# Minibinder mutants against Chitinophaga Imm1

The target was the immunity protein Imm1 from Chitinophaga, possibly a single domain of it, and the binder was an 80-residue minibinder. All structures and binding effects described here were predicted by computation, not measured.

Target sequence: MKLSVDSWIENRNYSNDKDIKESDEAVTALQTLNGKNVTQLIVGDINGFMLIGGGPELFVVTQVVGEDKVFFNLINPGCVSDEEEITLVTGGQAGGFPKKKCVPLALAEQALTYYVKHGDRSPSLKWEE

Starting binder: MEFLIESVLLEKEGLNISVELREDEDGKLWAVIKIFKGGDVGMFVPPLSSIRIKIKEKSLPDALVEKLSDIGIEAYKKLQ

The binder's first strand paired with the target's N11–S15 edge through backbone hydrogen bonds. Binder E6 and D62 formed salt bridges with target R12, and binder M1 lay against target I42, G44 and D45. A binder loop rested M43 and F44 on the target's sheet, with F44 covering L51, G53, V60, T90 and F97.

Each mutant was made from, and compared with, the best design at that point, called the template.

## The strand pairing

V8L's position on the first strand and D62's on the first helix were changed together in V8->L + D62->E, and predicted affinity decreased. Binder L8 still packed on target R12, and E62 retained the salt bridge to it. The contacts did not explain the decline.

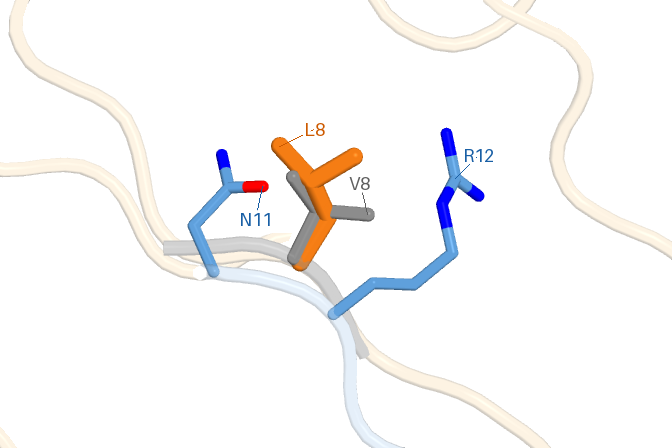
V8->L beside target N11 and R12, with the old side chain gray, the new one orange and target residues blue. These views use one predicted model apiece and draw its polar contacts as dashes; only those that persist from model to model count as bonds in the text.

F3->A + I5->F was predicted to be neutral, so the template stayed. Alanine gave up F3's packing on target K2 and only grazed D17. Binder F5 preserved the hydrogen bond with target S15, a backbone interaction that needs no particular side chain.

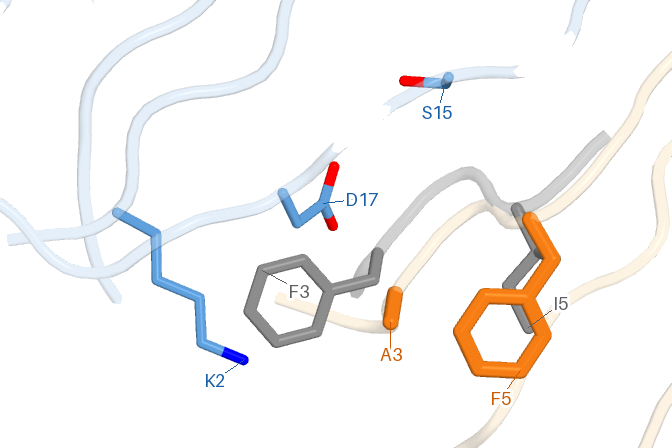
F3->A + I5->F with target K2, S15 and D17.

## The loop over the target's sheet

The F44->N mutant was expected to be a stronger binder and became the template. Like the phenylalanine, N44 packed on target V60, T90 and F97, but it also hydrogen-bonded to the side chains of Q40 and T62 and the backbones of L51 and V60. This greasy-looking patch held polar groups that a small amide could satisfy and an aromatic ring could not, which probably explained the gain.

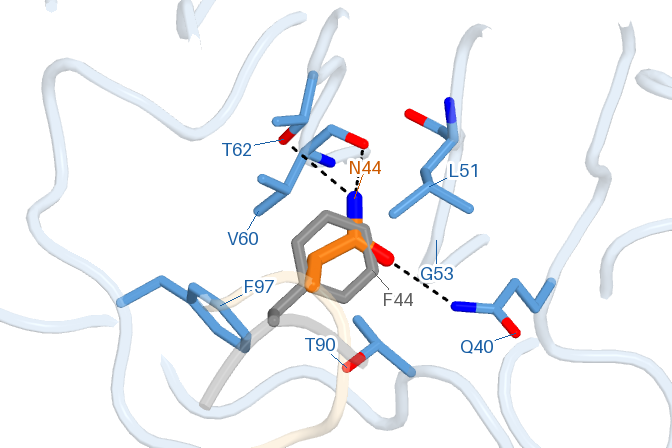
F44->N among target Q40, L51, G53, V60, T62, T90 and F97.

P46->W + L60->F was predicted to be strongly deleterious. Binder W46 packed on target F71 as the proline had, and F60 kept its backbone hydrogen bond to target R12. Elsewhere, binder D40 lost its backbone pairing with target G96, so the bulky replacements may have shifted the loop.

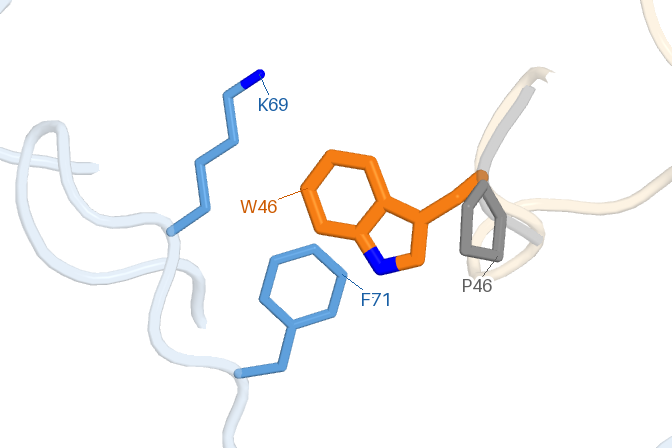
P46->W near target K69 and F71, with the old binder overlaid on the new pose.

With K34->R + P46->V, predicted affinity fell sharply. On the binder's third strand, K34 had only brushed target D68, and R34 found no stable partner. Binder V46 lost the contact with target F71. Proline's rigidity may have shaped this loop, although neither replacement was tested alone.

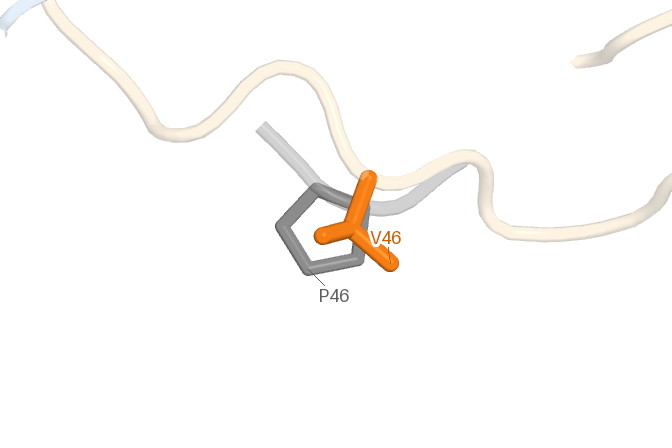
P46->V, with the old binder overlaid on the new pose and no target residue near enough to draw.

## The rim of the interface

F3->L + V41->G was predicted to be beneficial, and both mutations were carried forward. Binder L3 packed on target K2 and D17 just as F3 had. Position 41 made only glancing contact around target A94 and G95 before and after, while binder I5 regained a backbone bond with target S15 that had lapsed with F44->N. Glycine may have eased the loop's fit, but neither mutation could be credited separately.

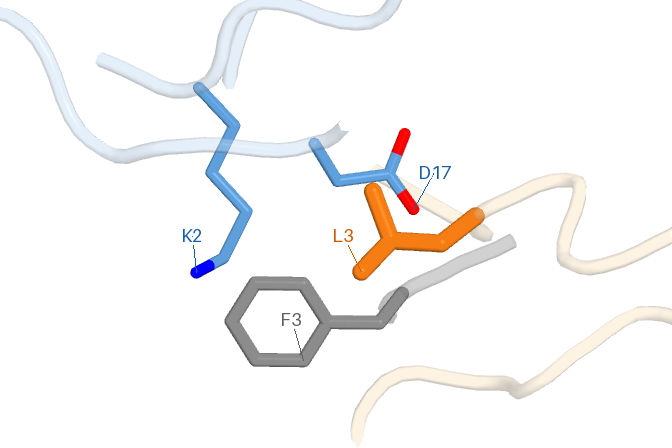
F3->L against target K2 and D17.

Predicted affinity increased with E25->D + F36->M, which became the template. The shorter D25, in a binder loop, largely withdrew from target I46. On the third strand, M36 packed on target Q93 as the phenylalanine had. No new contact accounted for the improvement.

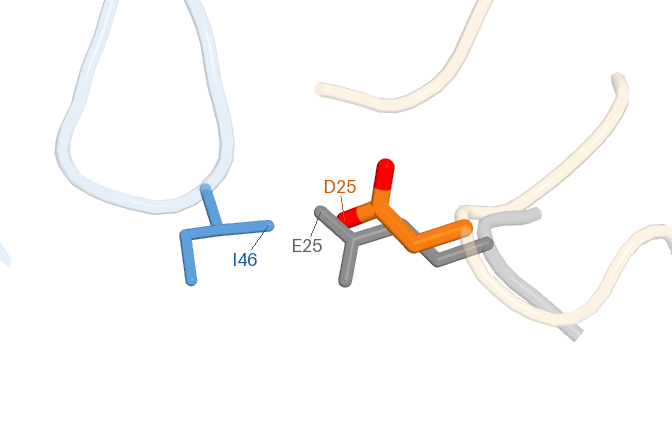
E25->D next to target I46.

## Around the target's R12

The L60->Q mutant was expected to be a much weaker binder. This binder loop residue kept its backbone hydrogen bond to target R12, but binder M1 and M43 lost some packing, and binder D40 came near the like-charged target E85. Leucine may have supported the binder's own structure in a way that glutamine could not.

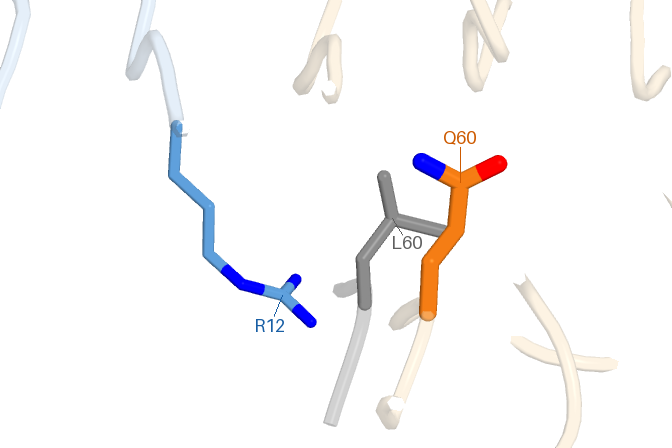
L60->Q beside target R12.

D62->S alone caused a large decrease in predicted affinity. Binder D62 had formed a salt bridge with target R12, whereas the short, uncharged serine hardly reached it. This was the clearest evidence that the arginine favored an acidic partner here.

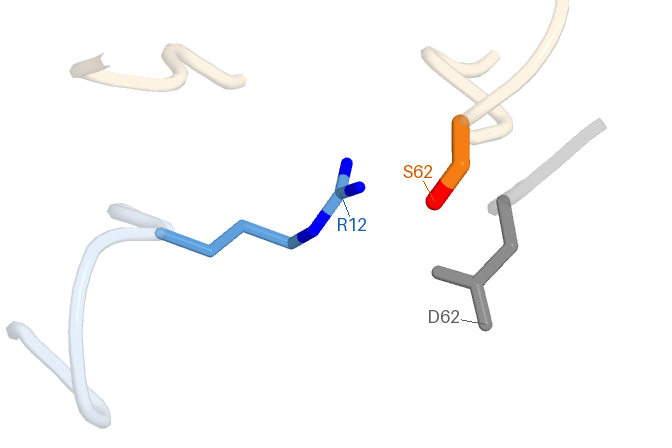
D62->S facing target R12.

## The N-terminus, first strand and neighboring loop

I5->E + L9->Q was predicted to be highly deleterious. Binder E5 lost the backbone pairing with target S15, perhaps because glutamate suits a strand less well than isoleucine. Q9 kept leucine's contacts with target W8, N11 and Q93 and added a hydrogen bond to the G91 backbone, but binder M1 lost several contacts.

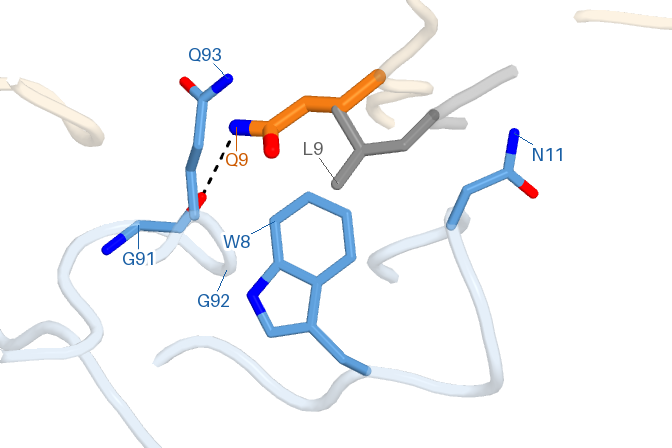
L9->Q with target W8, N11, G91, G92 and Q93.

For M1->L + D62->S, predicted affinity dropped steeply. In this template, binder M1 packed on target K2, I42, V43, G44, D45 and F49 and made a backbone hydrogen bond with D45. Leucine only skimmed that site. The salt bridge from position 62 to target R12 also disappeared, and since D62->S was costly alone, leucine's share was unclear.

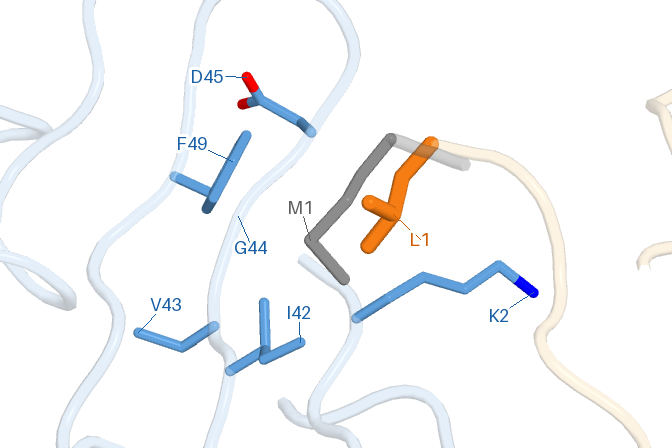
M1->L at target K2, I42, V43, G44, D45 and F49.

M1->S + L3->A gave what was expected to be a far weaker binder. Both small side chains gave up their packing, leaving binder S1 just grazing target K2 and A3 just grazing target D17. Alanine at position 3 had been tolerated in an earlier pair, so the loss of methionine was the likelier cause.

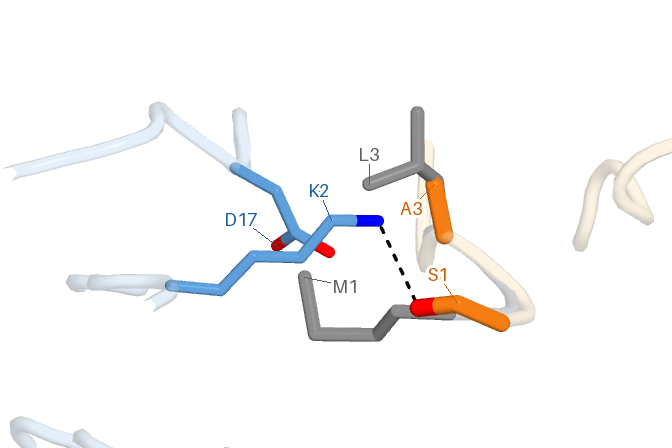
M1->S + L3->A near target K2 and D17, with the old binder overlaid on the new pose.

The M36->F + G41->A mutant showed a large decrease in predicted affinity. Binder F36 did not hold methionine's contact with target Q93, and A41 lost the backbone hydrogen bond that G41 by then made with target A94. Valine had also lacked this bond, suggesting that the close approach favored having no side chain.

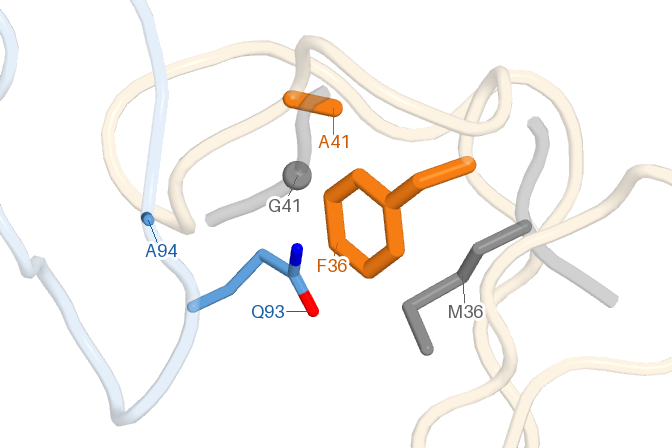
M36->F + G41->A with target Q93 and A94.

L3->E + E6->R was predicted to be severely deleterious. No reliable pose emerged, so the new contacts were unknown. Binder L3 had lain against target K2 and D17, while E6 had bridged to target R12 and packed on Y14. An arginine facing R12 would plausibly have turned attraction into repulsion.

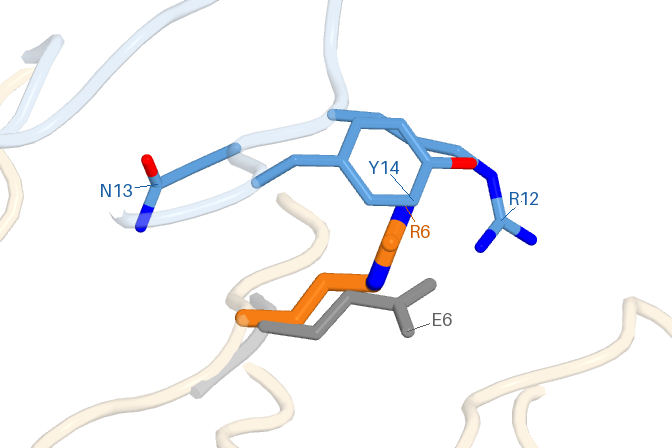
E6->R near target R12, N13 and Y14, with the mutant overlaid on the template's pose.

Predicted affinity decreased greatly with I5->F + L9->K. Binder F5 kept the backbone bond with target S15. K9 still packed on target W8, but traded packing on Q93 for hydrogen bonds to Q93 and the G91 backbone. Since I5->F had appeared in a neutral pair, lysine was the more likely cause, perhaps through the cost of partly burying a charge.

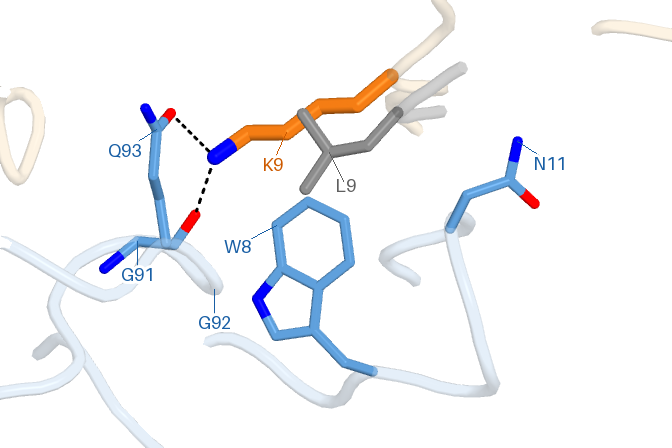
L9->K with target W8, N11, G91, G92 and Q93.

M1->V + V8->M was expected to make a much weaker binder. Binder M8 kept the packing on target R12 and added N11. V1, however, packed only on target D45 and I46, probably being too short to follow methionine toward I42 and F49.

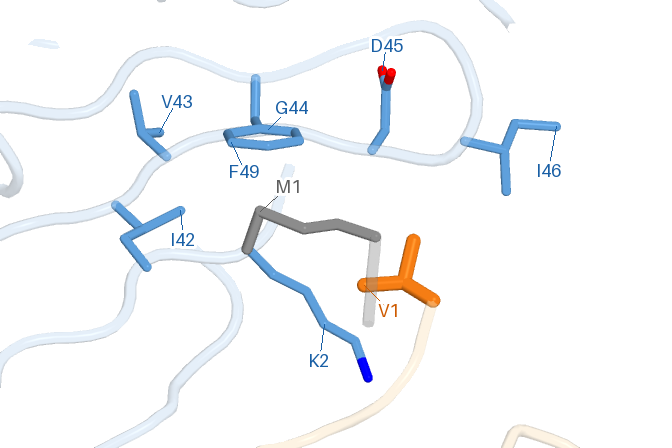
M1->V at target K2, I42, V43, G44, D45, I46 and F49.

E6->S + G42->A was predicted to be strongly deleterious. This complex could not be placed with confidence. Serine removed the charge that had paired binder E6 with target R12, and alanine added a methyl group where the loop's G42 had passed lightly by target T90 and Q93. Either could have been responsible.

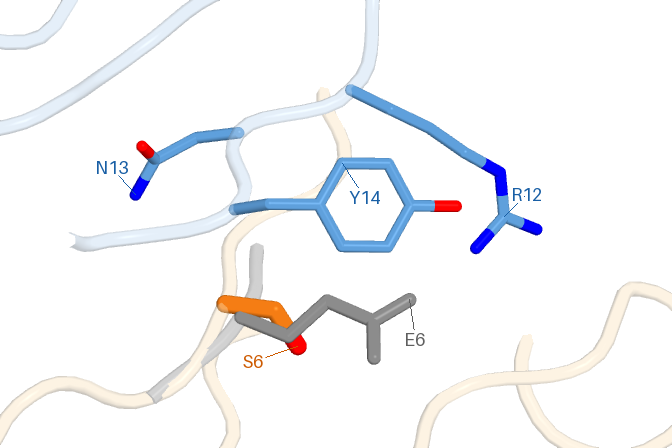
E6->S near target R12, N13 and Y14, with the mutant overlaid on the template's pose.

L3->T + L60->K lowered predicted affinity by a wide margin. Binder T3 replaced packing on target K2 with a hydrogen bond and stayed against D17. K60 lost the backbone bond to target R12, possibly through charge repulsion, and binder M1 again lost contacts.

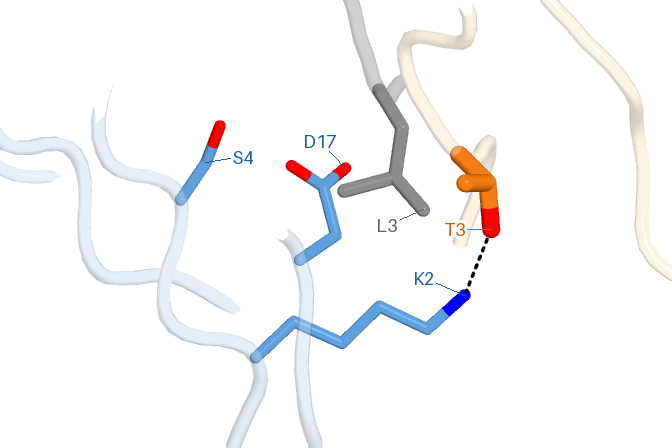
L3->T with target K2, S4 and D17.

## The whole interface

The best design carried F3->L + E25->D + F36->M + V41->G + F44->N. It was expected to be a far stronger binder than the start, and its interface was modelled with confidence.

Final binder: MELLIESVLLEKEGLNISVELREDDDGKLWAVIKIMKGGDGGMNVPPLSSIRIKIKEKSLPDALVEKLSDIGIEAYKKLQ

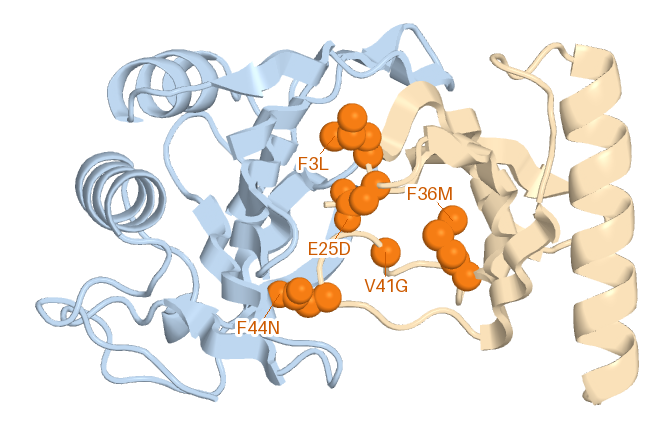
The final complex, with the target pale blue, the binder pale orange and side chains that differ from the start as orange spheres.

The predictions favored a binder strand paired with the target's N11–S15 edge, with acidic residues at binder positions 6 and 62 meeting target R12. They favored a long, flexible methionine at position 1, reaching target I42 and F49, and leucine at positions 9 and 60. On the target's sheet, they preferred a small amide to an aromatic ring at binder position 44. In the final model, N44 kept its hydrogen bond to target T62, while M43 packed on target L51, I52, V60 and T90. Glycine at binder position 41 appeared to let the backbone meet target A94.

The changes to avoid were removing the acids near target R12, putting positive charge beside it, shortening binder M1, making binder L9 or L60 polar, and replacing binder P46 or the loop glycines. Apart from F44->N, L60->Q and D62->S, these preferences rested on paired mutations and were correspondingly less certain.